The target is a putative nickel-responsive regulator from bacteria.

Target sequence: MDRLARFGVSMEEGLLRQFDQIVAERQWANRSEAVRDMVRQLLVEKSWANQQGEVCATLTFVYDHHVTDLQARFTHLQHEHEGVVLAATHVHLDHHNCLEVLVLKGPAERIESLANRILGTRGVKHGQLVRSVPVGEL

Starting binder: GKRSEIDVTFKSKEAAILFIELILALVVKLFGGGSGFFYPFASDKTFKKLLKKAKKIMSDDELKALRKVFKALNNLKKLLDDDDDDDQ

Predicted complex (target, then binder):
């Protein structure tokens, strides 16, 4: 269990009002929670930029399964990036849409390559890569 | 890797789009560095608005499917955390 530390921050009054508006809009409990979340996000970005060790991510995308060969292409892309995909959740939404959520772990470059290839495929829509790090690295 | 399959047919395109929007928002909440979905200081205002709209326009079966996906995503988060964690 890590000990809590405190520090003070000063800034322009107008900037602080804007920050407080964002805190309320995002429903953070308080300024400290907002700051901690932002620090965690910066640390995630640092880990991804440094390309040291393994990182984690989720890739969420929707595709039109009426576009031919999408399943085969996704299988091929995942094979080219073997070992990156830890788990998947597949949801059949309707006759035209499938939702896929991939849990990914590995070198940041390989995760980004797979994500960019999938999201750049014709027929894919509503795609998002959410970057993270393994538990215990923040 | 383990795959989870959830088959659902929505009554409208609007309900399906809302379902997708909710899943994307939840993924950010679970994996994007924020607190868990049900922690005391809950998700952002946008997520609450989407969920309120879902309760208005989705059928009971569609809402059940949404809850199943929420559970599956929470399990995926737990799997990711457990895979990297050594027991103390």

All structures and outcomes here are predicted by computation, and none comes from an experiment.

Q: Binder Lys45, in the second helix, only grazes target Gln27. What does K45R do?

A: It is predicted to be neutral. Arginine rests more fully against Gln27, but the starting design remains the reference, the best so far against which each new design is compared.

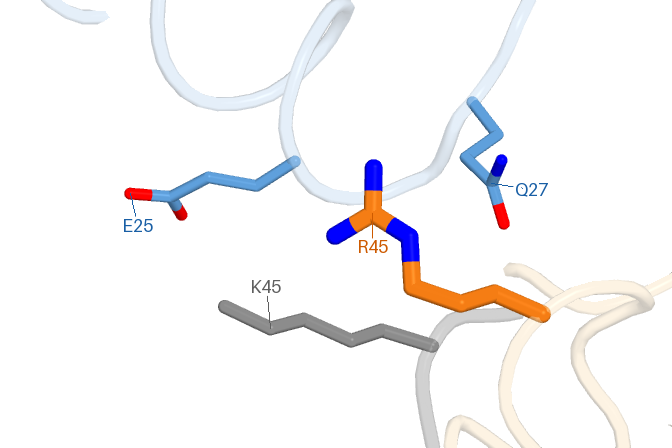
K45R is shown near target Glu25 and Gln27, with the old side chain gray, the new one orange and target residues blue. Only one of the repeated predictions is pictured each time, with dashes for its possible hydrogen bonds; the text counts only contacts that most of the models share.

Q: Binder Ala25 and Asp44, in the first and second helices, have no steady target contact. How does A25N+D44E compare?

A: The calculation shows no preference. Neither new residue engages the target, which probably explains this, and neither is kept.

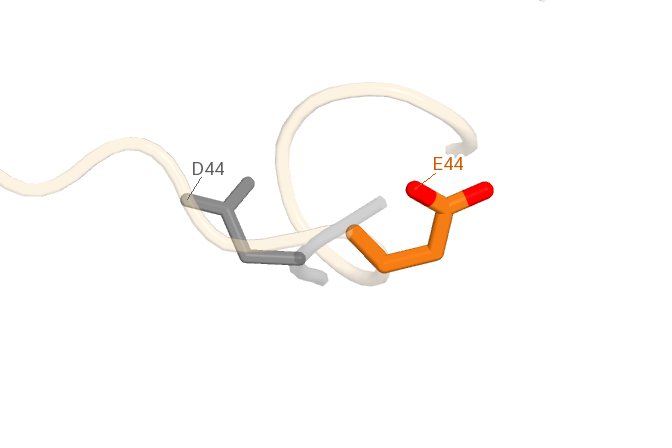
D44E is shown with the old binder laid onto the new pose and no target residue close enough to draw.

Q: Lys2, on the binder's strand, hydrogen-bonds backbone to backbone with target Ala88. What follows from K2L?

A: The design ranks level with the reference and is set aside. Leucine keeps that bond, adds one to target Leu86 and touches target Ala87. Backbone pairing needs no particular side chain, which may explain the tolerance.

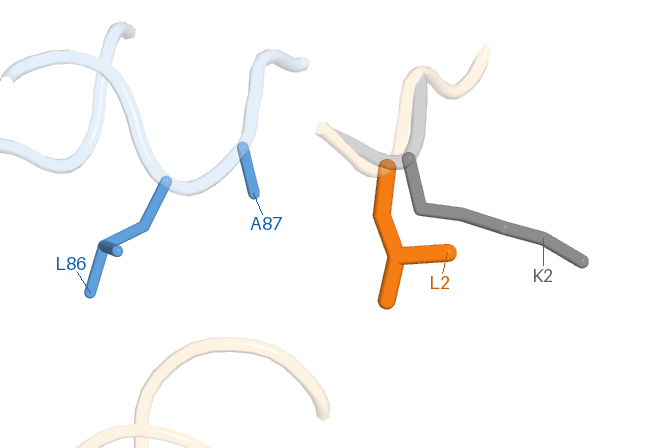
K2L is shown beside target Leu86 and Ala87.

Q: On the binder's strand, Arg3 touches target Ala88 and forms a salt bridge with target Glu100, while binder loop residue Ala42 has no steady contact. How does R3I+A42E fare?

A: The calculation disfavors it, so it is dropped. Binder Ile3 touches target Ala87 and takes over the backbone bond to Ala88 from binder Ser4, while Glu42 stays clear of the target. Losing the salt bridge is a plausible cause, though the two substitutions are not separated.

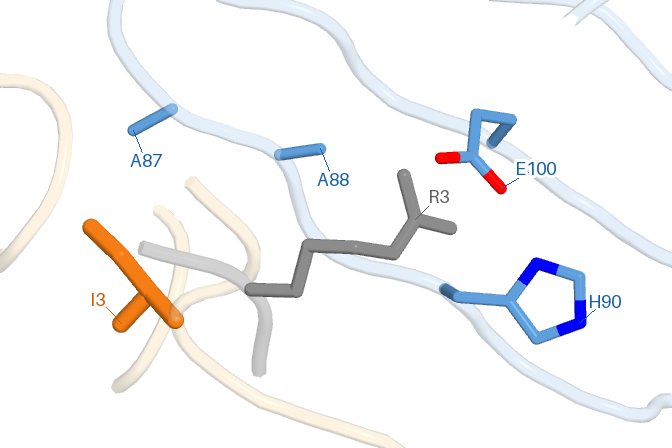
R3I is shown with target Ala87, Ala88, His90 and Glu100.

Q: Binder Lys2 pairs with the backbone of target Ala88. What happens when K2E reverses its charge?

A: The reversal is predicted to be tolerated, and the reference stands. Glutamate makes the same contacts as leucine did, suggesting that charge matters little here.

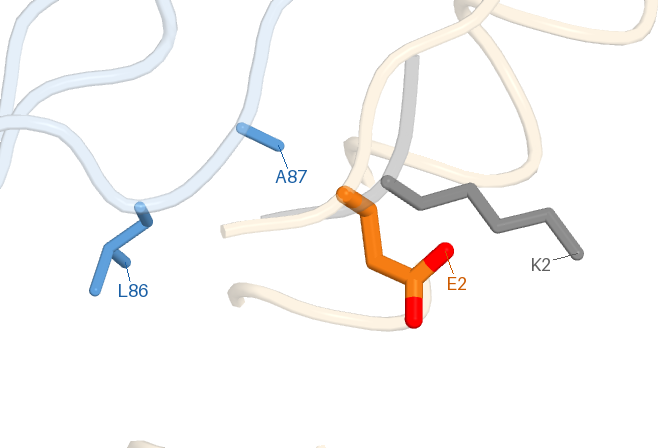
K2E is shown beside target Leu86 and Ala87.

Q: In the binder's third helix, Asp81 touches target Val135 and Asp83 forms a salt bridge with target Lys105. What comes of D81F+D83M?

A: The ranking hardly moves, and the pair is not kept. Phenylalanine spreads over target Cys56, Pro134 and Val135, while methionine finds no steady partner. Added nonpolar contact may offset the lost salt bridge, or both may matter little.

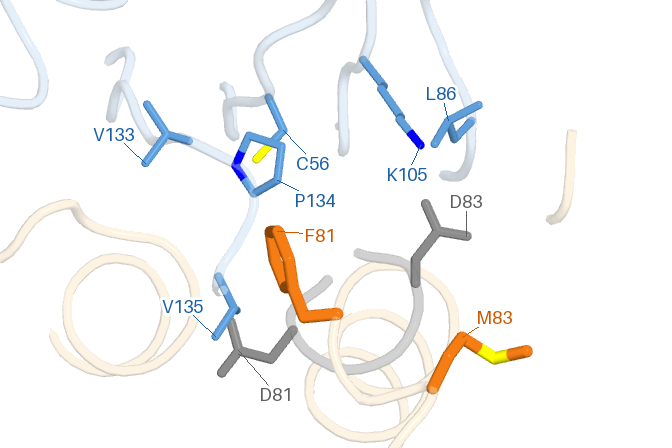
D81F+D83M is shown with target Cys56, Leu86, Lys105, Val133, Pro134 and Val135.

Q: Ile23, in the binder's first helix, rests on target Leu99. What is the effect of I23L?

A: It is predicted to be damaging and is discarded. Leucine reaches target Val101 as well as Leu99, and binder Leu80 gains contact with target Lys105. These contacts do not explain the decline, though isoleucine's branching may simply fit better.

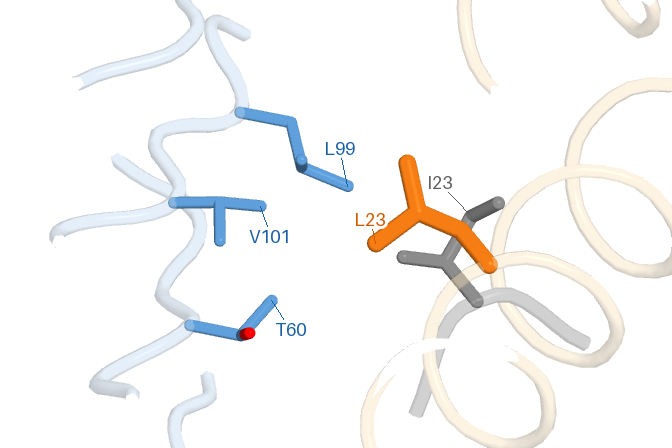
I23L is shown with target Thr60, Leu99 and Val101.

Q: Binder Lys45 lies just within reach of target Gln27. How does K45Y compare?

A: It ranks alongside the reference, which is retained. Tyrosine leans on Gln27 as arginine did, so fuller contact here seems to add little.

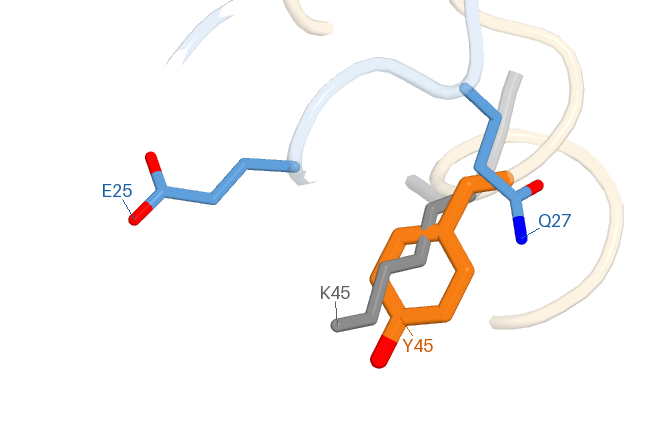
K45Y is shown near target Glu25 and Gln27, with the old binder laid onto the new pose.

Q: Binder Thr9, just past the strand, brushes target Leu93, and Leu24, in the binder's first helix, rests on target Thr60. What does T9E+L24E do?

A: This design is favored by the calculation and becomes the reference. Glu9 touches target Asp94, and Glu24 lies against and hydrogen-bonds to target His126, while binder Asp83 loses its salt bridge to target Lys105. A carboxylate is a good partner for histidine and may account for the gain, but neither substitution is tested alone.

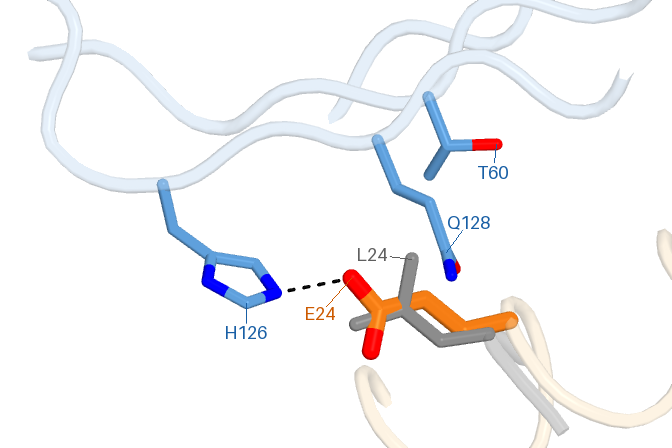
L24E is shown with target Thr60, His126 and Gln128.

Q: Ile6, on the binder's strand, pairs with the backbone of target His90 and His92 and lies against target Val91. What follows from I6G?

A: The design ranks far lower and is dropped. The calculation cannot place it reliably on the target, so its contacts are unknown. Glycine removes the nonpolar side chain and makes the backbone more flexible, which probably undermines the strand pairing.

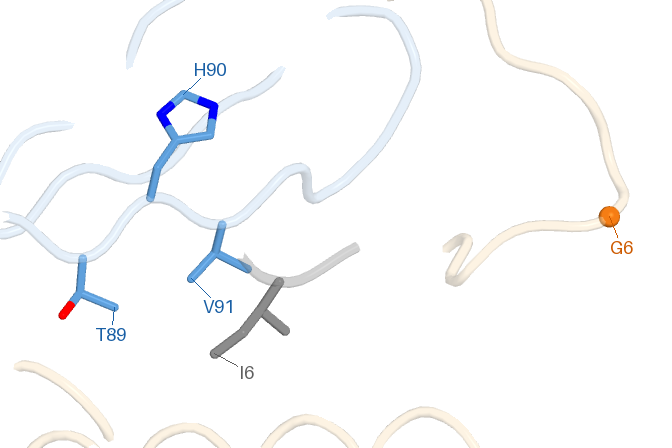
I6G is shown near target Thr89, His90 and Val91, with the variant laid onto the earlier design's pose.

Q: Val27, in the binder's first helix, contacts target Thr58 and Val101. How does V27T fare?

A: It is predicted to be tolerated, but is not adopted. Threonine only skims target Thr58, Thr60, Val101 and Val130, while binder Glu24 and Leu80 gain contact with target Thr60 and Cys56, respectively. Its valine-like shape may be enough on this partly polar surface.

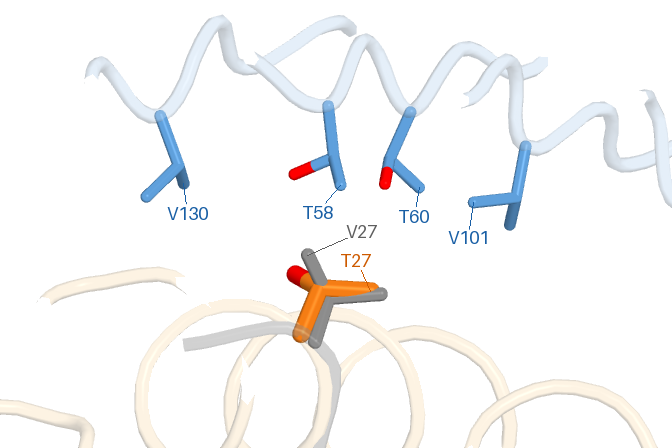
V27T is shown with target Thr58, Thr60, Val101 and Val130.

Q: Ala16, in the binder's first helix, has no steady target contact. What comes of A16M?

A: The calculation favors it by a large margin, making it the new reference. Methionine reaches target Leu93 and Asn97. Binder Leu80 gains contact with target Cys56, while binder Val8 and Lys45 lose their side-chain contacts with Leu93 and target Gln27, respectively. The long, flexible, nonpolar side chain likely fills space that alanine leaves empty.

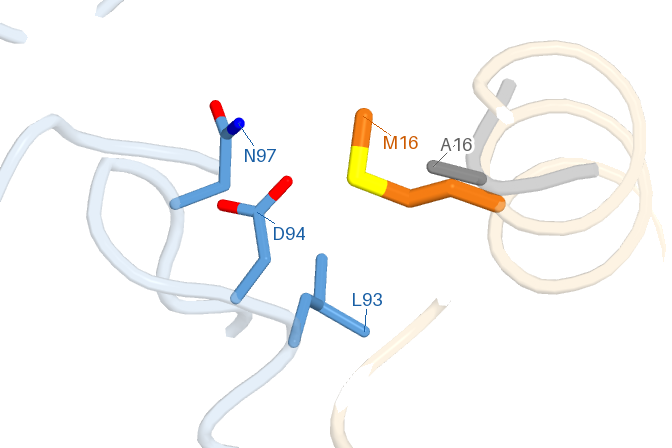
A16M is shown with target Leu93, Asp94 and Asn97.

Q: Glu5, on the binder's strand, makes only glancing contact with target His90. What is the effect of E5N?

A: The calculation is indifferent, so glutamate stays. Asparagine is just as loosely engaged with His90, suggesting a minor role for this side chain. Binder Gly36 loses a backbone hydrogen bond to target Asp37 at no evident cost.

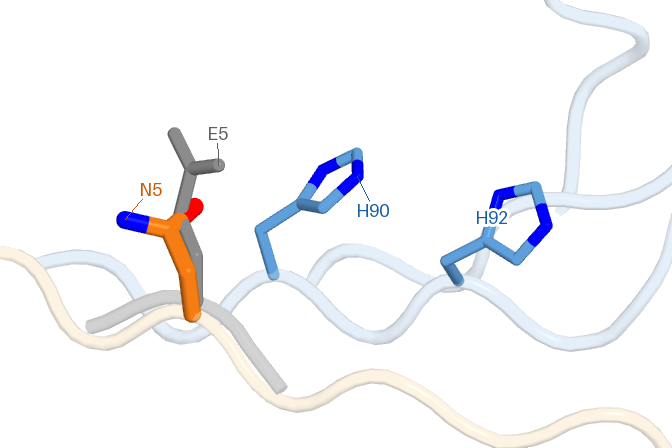
E5N is shown beside target His90 and His92.

Q: In the current reference, binder Lys2 pairs with the backbone of both target Leu86 and Ala88. What does K2L do in this setting?

A: Again it ranks level and is not kept. Leucine preserves the pairing and touches target Ala87, consistent with a position that contributes mainly its backbone.

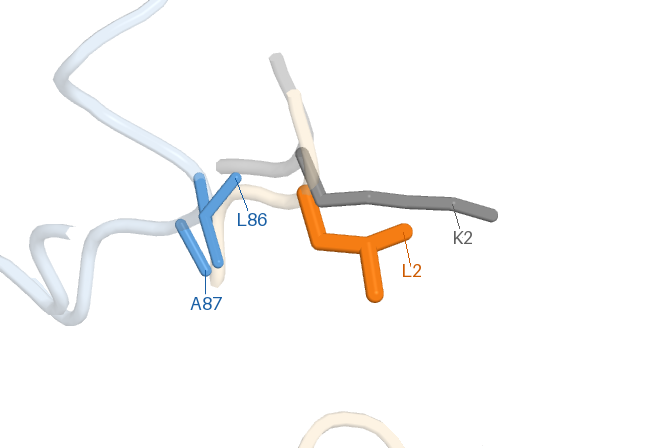
K2L is shown with target Leu86 and Ala87.

Q: Leu76, in the binder's third helix, rests against target Ala87 and Val103. How does L76Q compare?

A: It is predicted to be advantageous and is carried into the reference. Glutamine keeps those contacts and hydrogen-bonds to target Thr89 and the backbone of target Ala88. Binder Lys45 and Leu80 also gain contact with target Gln27 and Leu86, respectively. The amide probably helps by satisfying polar groups that leucine cannot.

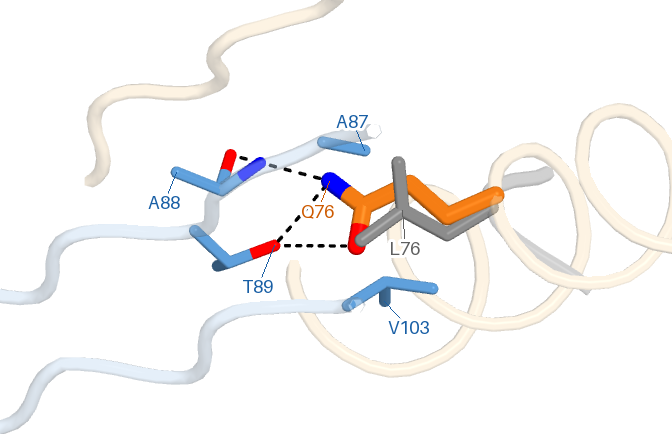
L76Q is shown with target Ala87, Ala88, Thr89 and Val103.

Q: Binder loop residue Phe41 just brushes target Gln128. What follows from F41W?

A: The ranking is essentially unchanged, so phenylalanine stays. The larger ring lies against Gln128, while binder Lys45 loses contact with target Gln27. Extra bulk here seems to bring no net benefit.

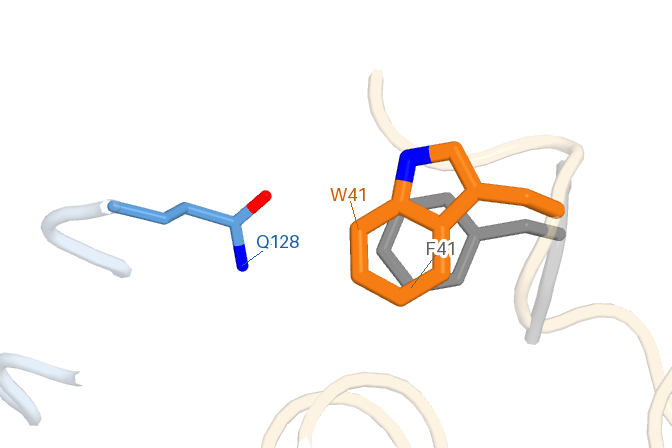
F41W is shown beside target Gln128.

Q: Gly1, at the binder's N-terminus, lightly touches target Val85 and Leu86. How does G1A fare?

A: It is predicted to be neutral and is not adopted. Alanine settles against Val85, but a methyl group at the chain's end probably adds too little to matter.

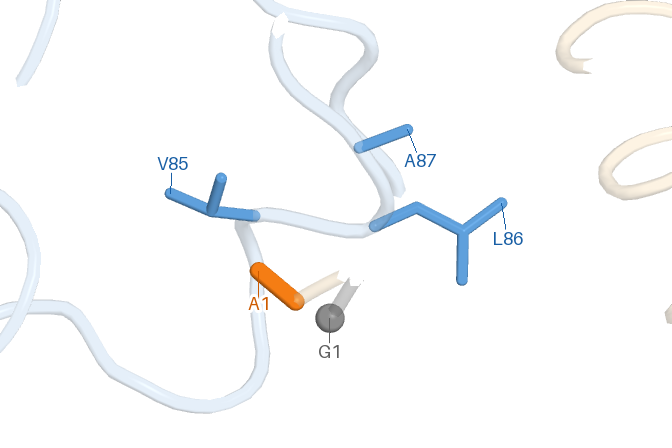
G1A is shown with target Val85, Leu86 and Ala87.

The best design overall carries T9E+A16M+L24E+L76Q. It ranks far higher than the starting binder, and its interface is predicted with confidence.

Final binder: GKRSEIDVEFKSKEAMILFIELIEALVVKLFGGGSGFFYPFASDKTFKKLLKKAKKIMSDDELKALRKVFKALNNQKKLLDDDDDDDQ

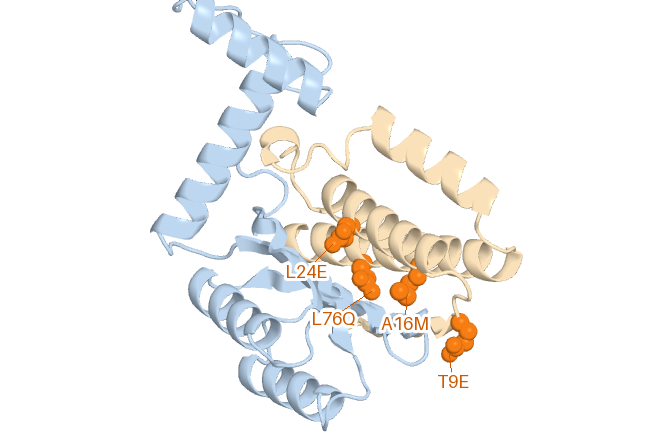
The whole final complex is shown with the target pale blue, the binder pale orange and the side chains that differ from the start as orange spheres.

For this target, the predictions favor a binder strand that pairs with the target backbone from Leu86 to Leu93, through binder positions 2, 4, 6 and 8 and the adjoining Phe10. Position 6 does far better with isoleucine against target Val91 than with glycine. Beside the strand, they favor nonpolar side chains on the binder's first helix, notably a long one such as Met16 at target Leu93 and Asn97, and Ile23 rather than leucine at target Leu99.

Polar side chains are favored where they find partners: binder Gln76 at target Ala88 and Thr89, and, as a pair, binder Glu9 and Glu24, which in the final model hydrogen-bond to target His92 and His126, respectively. Binder Arg3 appears worth keeping opposite target Glu100, although the evidence comes from a double substitution.

The predictions argue against I6G, I23L and R3I+A42E. They offer little reward for the substitutions tried at binder positions 1, 2, 5, 27, 41 and 45, several of which add contact without raising the ranking.